# Designing a minibinder for a bacterial DUF3859 domain-containing protein

Target, a bacterial DUF3859 domain-containing protein: MAKKKPDVSMHSHGLYDGWDRESKDLPNLVKITTEIETALDVEFGYILRIRNARNSKITFRIEHPPFKGPGGGIAPPFVGELYVKTNDFRFFLGDTIWAPVEDKRGEWRLITWLDGEKVADKTLTMV

Starting minibinder: MKEKEREAYFESVVANAERLYERFLKYAARHGGLDDVIPSQDYTLTAKNGKPHTLKITSRQLLRARRKGIGTEEFVRQYFEAFMEKYERSER

The predicted pose of the binder on its target:
């Protein structure tokens, strides 16, 4: 049986409803946008649809405005990895604004790789 | 490093580690389980001699600690002390 080629598309991006700590569902899209108002608990990002890639490795990175981290330097980027669970998989990458709010304004670059190949690279601006 | 600065740095590392753990829980819940998302963060101090010293904290370490009844602050404190000792030796 011939192996189907992996396919990655951006299902949605922008503003999503807030995270419910008790929910296992992906967040719901509120508005397609690359500019989101910066306020406490605002969730933003994108959802990728990944097909024909069960057991492929996702790696990701969120580059954020240079708010301070420990020791007075720039806080480190958020990075991680996970494996694709099914041959029709949805992956949310994003963040939720936390206090202090003011230093979270600016460009947030959200990058996703699938088995080392960049498959998404989106910048959202928190205004 | 002065004692007030050291304590503020420790508190900042703990706060960032708590955020890392919360992000991990969110991603795990949405994407199929706790064992599949392994975010991490590095904390680097560079000594006067130019030598970098790095403390790495991973979501898996934090999860394992929680399963043993060890919270984020207690976990970080255990590793933070050794990390600071190495850095301070390089400062002498």

Every structure and binding outcome described here is computed, not measured.

## Round 1: R19H/E22D/K26R/Y43A

Q: What does changing the binder by R19H/E22D/K26R/Y43A do?

A: Predicted binding is essentially unchanged, so the starting design remains the parent sequence. In the binder's first helix, D22 and R26 keep their charges and their salt bridges to target R21 and E43, while H19 adds a hydrogen bond to target D95. In its first strand, A43 gives up the tyrosine's contact with target P70.

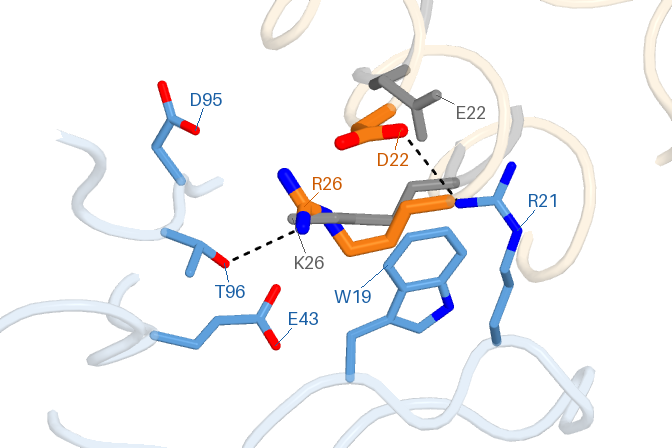
K26R and E22D near target W19, R21 and E43, with old side chains gray, new ones orange and target residues blue. In every panel, a dashed line is a polar contact in that particular model; the text counts only contacts that most of the models share.

## Round 2: I38T/Y43W

Q: How does I38T/Y43W fare?

A: Predicted affinity rises sharply, and this becomes the parent sequence. T38 retains the backbone hydrogen bond to target E81. W43 rests against target P76 instead of P70, and binder Q41 gains a hydrogen bond to the P76 backbone. A broad aromatic ring suits proline and may steady this strand, though neither change is tested alone.

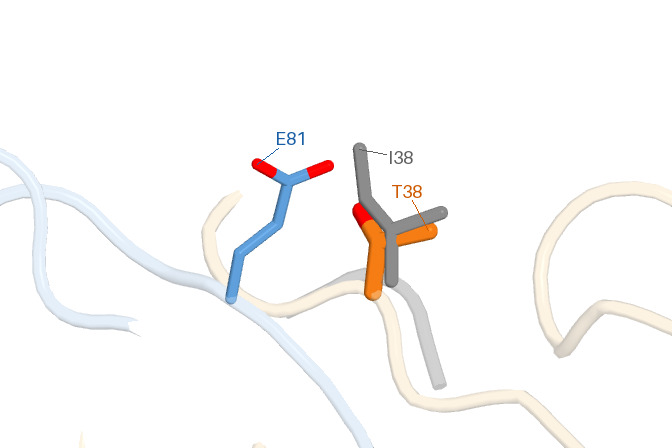
I38T beside target E81.

## Round 3: A15E/R19Y/K26Y/Y27F

Q: What follows from A15E/R19Y/K26Y/Y27F, all in the first helix?

A: Predicted binding is greatly reduced, and the parent sequence stays. No reliable bound arrangement emerges, so the new contacts are unknown. The changes remove the charges that pair with target D95 and E43, along with the tyrosine hydroxyl available to the target G94 backbone. These losses may add up.

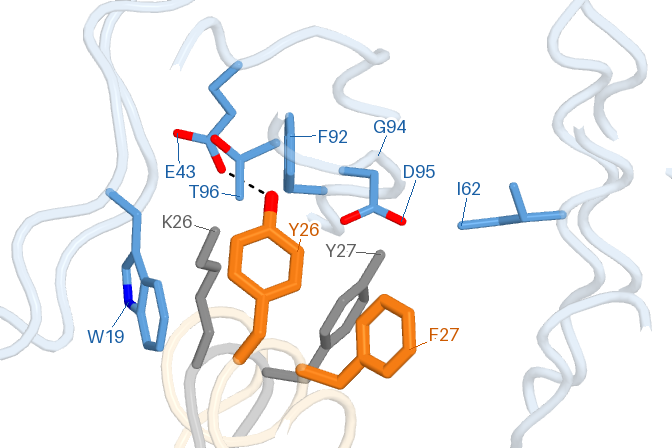
K26Y and Y27F with target W19, E43 and G94.

## Round 4: A8L/R23F/V37N/S40Y

Q: What is the effect of A8L/R23F/V37N/S40Y?

A: The modelled interaction gets much weaker, so the changes are dropped. F23 reaches target F60 and I62 but forfeits arginine's salt bridge to target D95. In the binder's loop, polar N37 leaves hydrophobic target F60 and L82 for E81, and binder T38 loses its backbone bond there. Disturbed strand pairing is a plausible contributor.

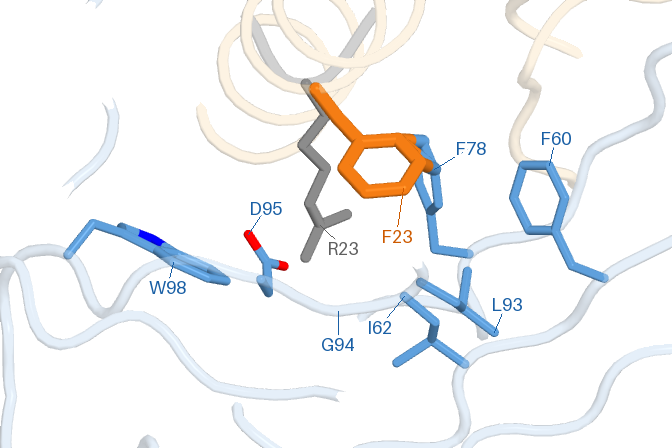
R23F among target F60, I62, F78 and D95.

## Round 5: P39V

Q: What does P39V do on its own?

A: Predicted affinity increases, and V39 enters the parent sequence. Proline touches target F78, whereas valine lies against both F60 and F78. Valine also favors an extended backbone, so it probably suits both the binder's strand and this aromatic patch.

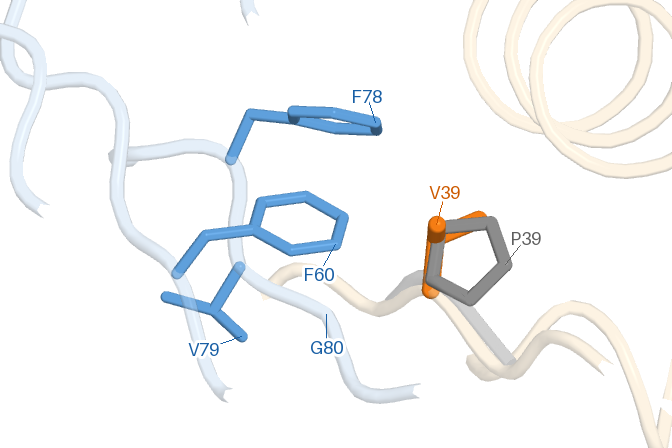
P39V next to target F60 and F78.

## Round 6: E11A/R30K/S40D/D42P

Q: How does the binder respond to E11A/R30K/S40D/D42P?

A: Predicted affinity falls, and the parent sequence is retained. K30 trades the salt bridge with target E43 for hydrogen bonds to the backbone of target D20, S23 and D25. D40 preserves the backbone bond to target V79, but binder V39 loses target F60. Proline at 42 may strain the strand.

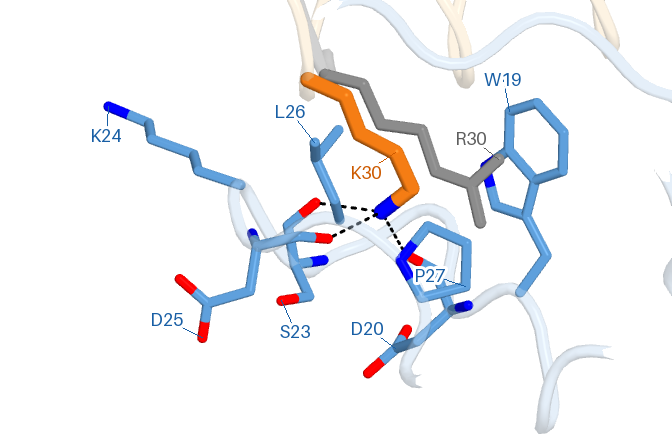
R30K beside target D20, S23 and D25.

## Round 7: A8E/N16Q/W43F/K86R

Q: Where does A8E/N16Q/W43F/K86R lead?

A: Predicted binding is reduced, and none of the changes is kept. E8 loses alanine's contact with target G71, and Q16 only grazes target A75, against which asparagine sits. F43 touches target P70 and P76, while position 86 stays off the interface. The fit to this target loop may be looser.

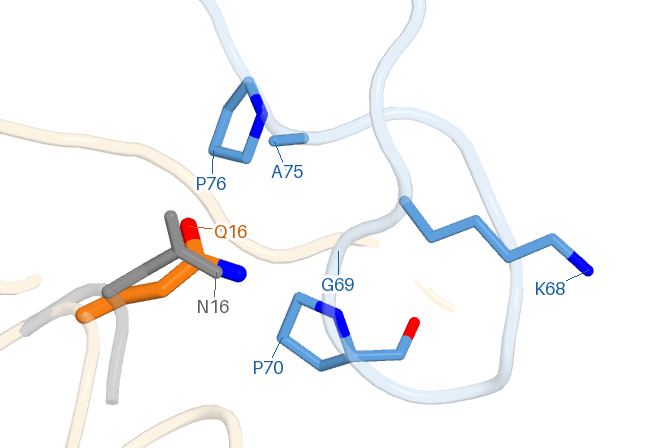
N16Q near target G69, P70 and A75.

## Round 8: N16D/R19Y/L25F/V39F

Q: What happens with N16D/R19Y/L25F/V39F?

A: Predicted affinity decreases steeply, leaving the parent sequence in place. D16 shifts from target A75 to P70 and G71, and Y19 spreads from target W98 onto P70 and F78. However, F39 and binder L20 both lose target F78, suggesting that the added bulk disrupts the central packing.

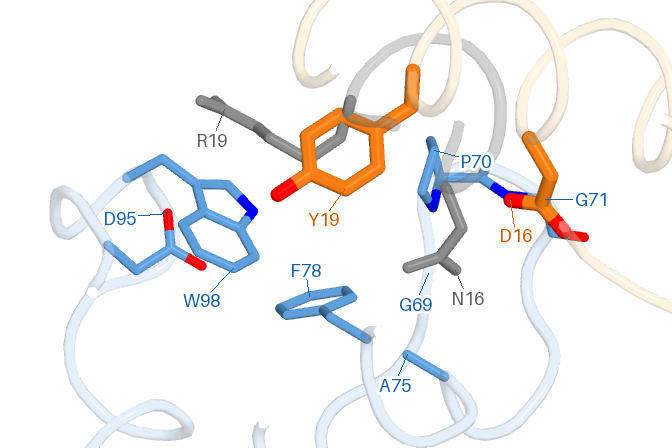
R19Y and N16D with target P70, G71, F78 and W98.

## Round 9: A15S/N16Q/D42E/F75L

Q: What comes of A15S/N16Q/D42E/F75L?

A: The modelled interaction gets stronger, making this the parent sequence. The longer Q16 spans target G69 and A75, S15 stays on target P70, and binder S12 gains a hydrogen bond to the target G72 backbone. E42 and L75 make little or no contact. A closer fit to the loop may help, but N16Q also appears in round 7, so its value may depend on its neighbors.

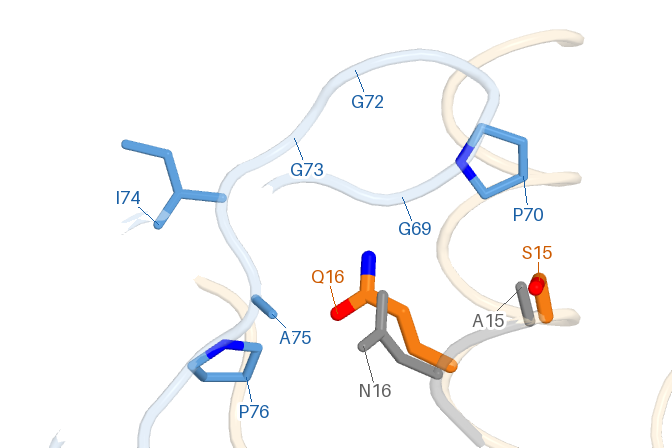
N16Q and A15S along target G69, P70, G72 and A75.

## Round 10: A8E/A29E/K56R/L75F

Q: How does A8E/A29E/K56R/L75F compare with the parent sequence?

A: Predicted affinity decreases, so it is set aside. E8 again loses target G71, and binder S12 loses its bond to target G72. E29 only skims target S23 and K24, while positions 56 and 75 have no lasting target contact. A small residue at 8 may fit the glycine-rich loop better.

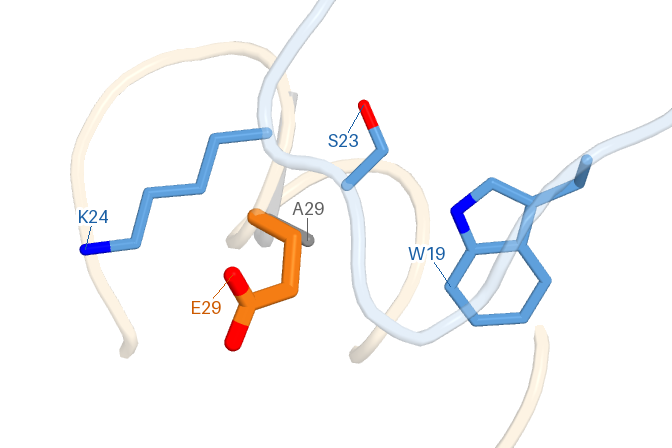
A29E near target W19, S23 and K24.

## Round 11: Y9R/E22L/R23L/V39F

Q: What does Y9R/E22L/R23L/V39F do?

A: Predicted binding is reduced, and the parent sequence holds. R9 merely brushes target G73, where tyrosine rests. L22 and L23 cannot form the salt bridges to target R21 and D95, although binder R19 picks up D95. F39 keeps target F60 and F78, but binder Y27 loses F78, possibly through crowding.

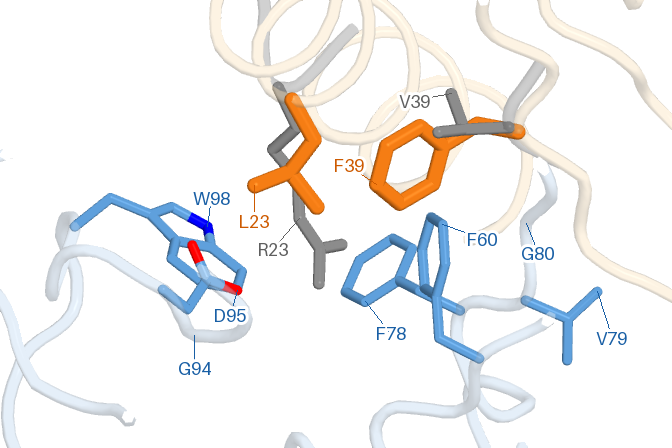
V39F and R23L with target F60, F78 and D95.

## Round 12: Y9Q

Q: How does Y9Q fare alone?

A: The modelled interaction gets weaker, so tyrosine stays. Glutamine touches target G71 instead of G73, and binder A8 and S12 lose their contacts with target G71, G69 and G72. Glycine leaves the backbone exposed, and tyrosine's large flat ring probably helps seat the helix against it.

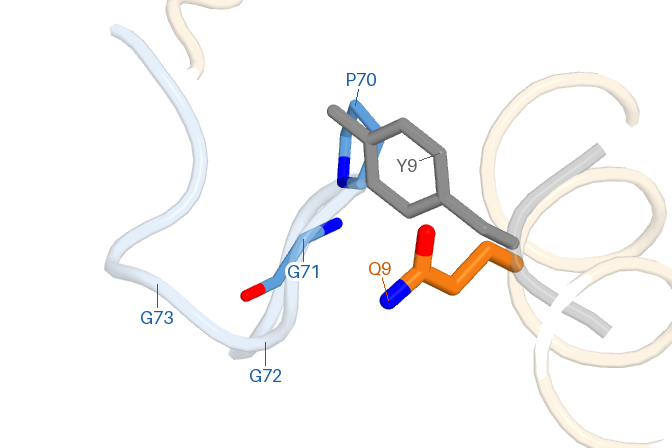
Y9Q beside target G71, G72 and G73.

## Round 13: Y9H/L25A

Q: What is the outcome of Y9H/L25A?

A: Predicted affinity falls a long way, and both changes are discarded. The smaller H9 ring leaves target G73 and hardly reaches G71, while binder S12 loses its bond to target G72. A25 gives up only faint contacts with target W19 and R21. These losses do not fully explain so large a drop.

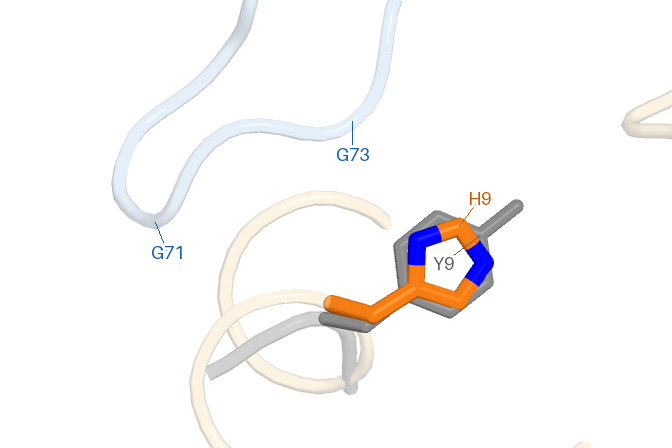
Y9H near target G71 and G73.

## Round 14: R19F/R30N

Q: What results from R19F/R30N?

A: Predicted affinity decreases, and the parent sequence stands. F19 still lies on target W98. The short N30 keeps target L26 but loses W19, P27 and the E43 salt bridge, and binder K26 loses its hydrogen bond to target T96. The cost cannot be assigned to either change.

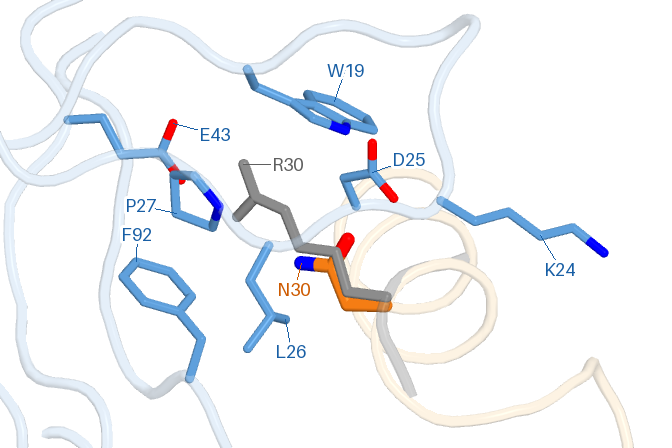
R30N with target W19, L26, P27 and E43.

## Round 15: R19Q/E22M

Q: How does R19Q/E22M affect the interaction?

A: Predicted binding is about the same, and the parent sequence is kept. Q19 maintains contact with target W98. M22 loses the salt bridge to target R21, and binder K26 loses its bridge to target E43. Neither pairing seems essential here, perhaps because water competes for surface charges.

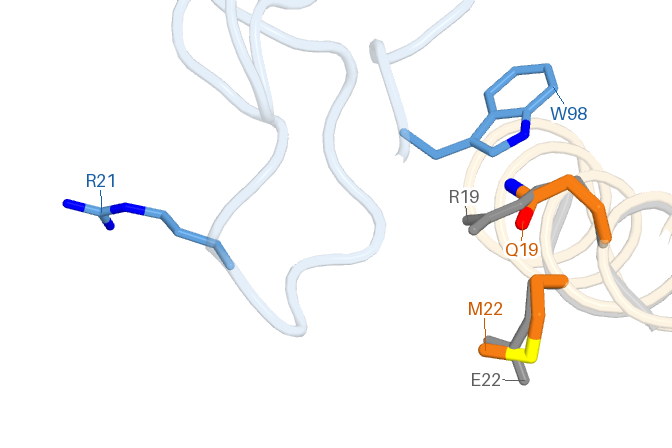
R19Q and E22M with target R21 and W98.

## Round 16: S40I

Q: What does the single change S40I do?

A: Predicted affinity falls, so serine remains. The backbone bond to target V79 persists, but isoleucine adds no packing. Further away, binder A8, Y9 and S12 lose their respective contacts with target G71, G73 and G72. The binder may sit differently, though the local contacts do not show why.

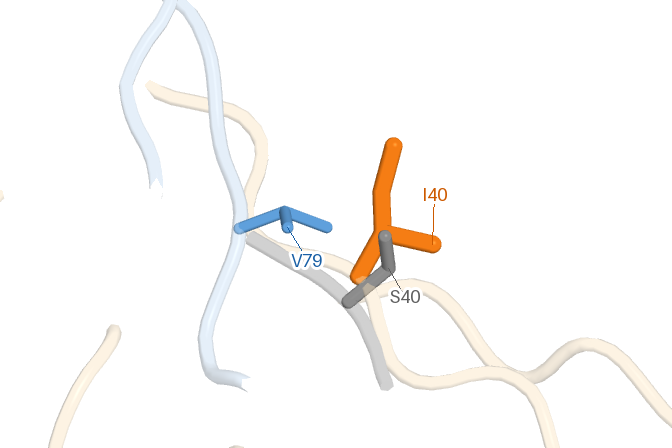
S40I beside target V79.

## Round 17: Y27E/D36E

Q: What happens under Y27E/D36E?

A: The modelled interaction gets far weaker, and the pair is rejected. E36 preserves the salt bridge to target K85. E27 loses tyrosine's packing against target F60, F78 and L93 and its bond to the G94 backbone, while binder H31 loses target F89 and F92. Placing a charge on this hydrophobic patch is the likely cause.

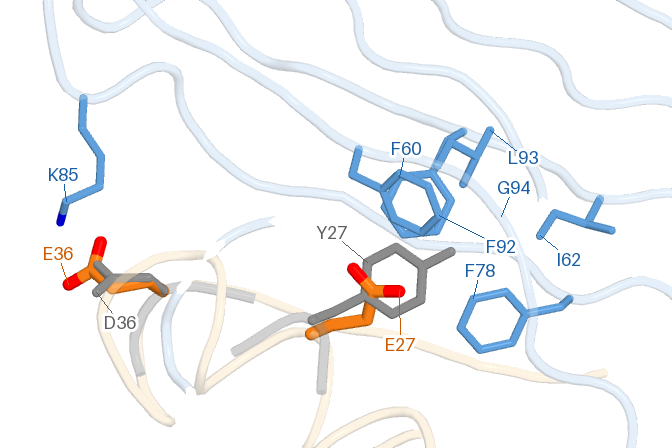
Y27E and D36E with target F60, F78, K85, L93 and G94.

## Round 18: E22L/R30Q/S40F/Q41L

Q: Where does E22L/R30Q/S40F/Q41L leave the design?

A: Predicted binding is roughly unchanged, so the parent sequence carries on. L22 and Q30 lose the salt bridges to target R21 and E43, and L41 still touches target P76 without the hydrogen bond. F40 adds packing on target V79, and binder V39 on target G80. These gains may offset the losses, and R30 is evidently replaceable in this setting.

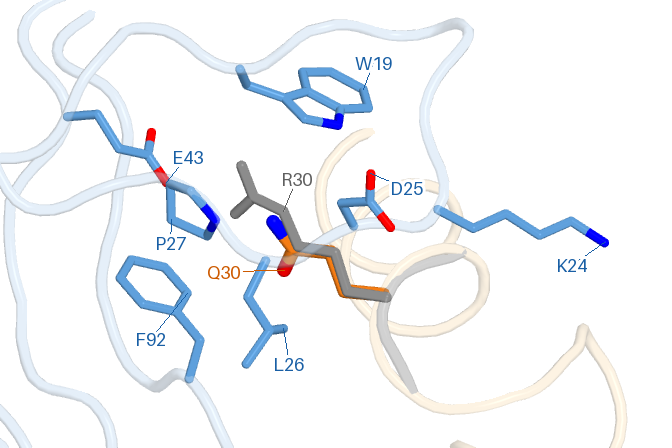
R30Q near target W19, L26, P27 and E43.

## Round 19: R19H/A29L

Q: What is the effect of R19H/A29L?

A: Predicted binding is reduced, and the changes are not adopted. H19 still meets target W98, and L29, like alanine, only skims the target loop around S23. Binder Y9 and S12 slip from target G73 and G69 toward P70. The changed residues' own contacts offer no clear explanation.

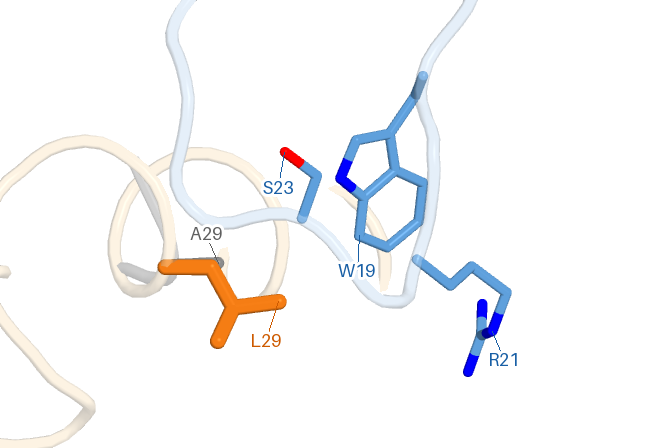
A29L near target W19, R21 and S23.

## The resulting design

The best design comes from round 9 and carries A15S/N16Q/I38T/P39V/D42E/Y43W/F75L. Its predicted affinity is far higher than that of the starting design, and its interface is modelled with confidence.

Final sequence: MKEKEREAYFESVVSQAERLYERFLKYAARHGGLDDVTVSQEWTLTAKNGKPHTLKITSRQLLRARRKGIGTEELVRQYFEAFMEKYERSER

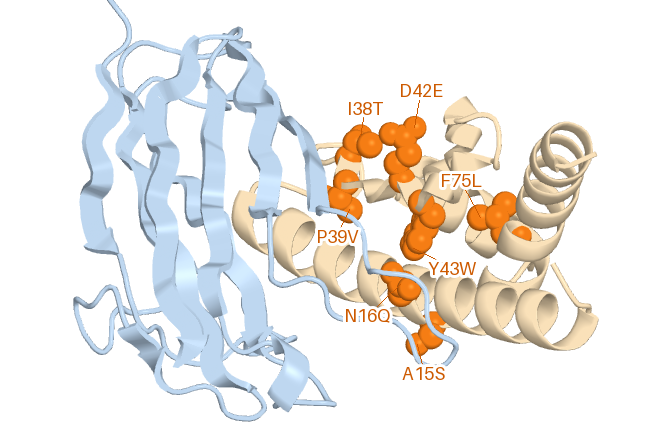
The final complex, with the target pale blue, the binder pale orange and side chains that differ from the start as orange spheres.

## What this target wants from a binder

The predictions favor a helix and a strand that together cover target F60 and F78. On the helix, Y27 supplies an aromatic ring and a hydrogen bond, with L20 and R23 also on target F78, R23 pairing with target D95, and H31 against target L82, F89, F91 and F92. On the strand, positions 38 and 40 bond through their backbones to target E81 and V79. Compact, hydrophobic V39 is favored over proline, and W43 lies on target P76.

Along the target's glycine-rich loop, the favored arrangement has small A8, aromatic Y9, and polar S12 and Q16. Binder K26 and R30 pair with target E43, although each bridge can be lost in some settings, as can that of binder E22.

The predictions argue against glutamine at 9 and isoleucine at 40, each tested alone. Evidence from combined changes also cautions against a negative charge at 27, other replacements for Y9, larger residues at 8, hydrophobic residues at 23, and phenylalanine at 39.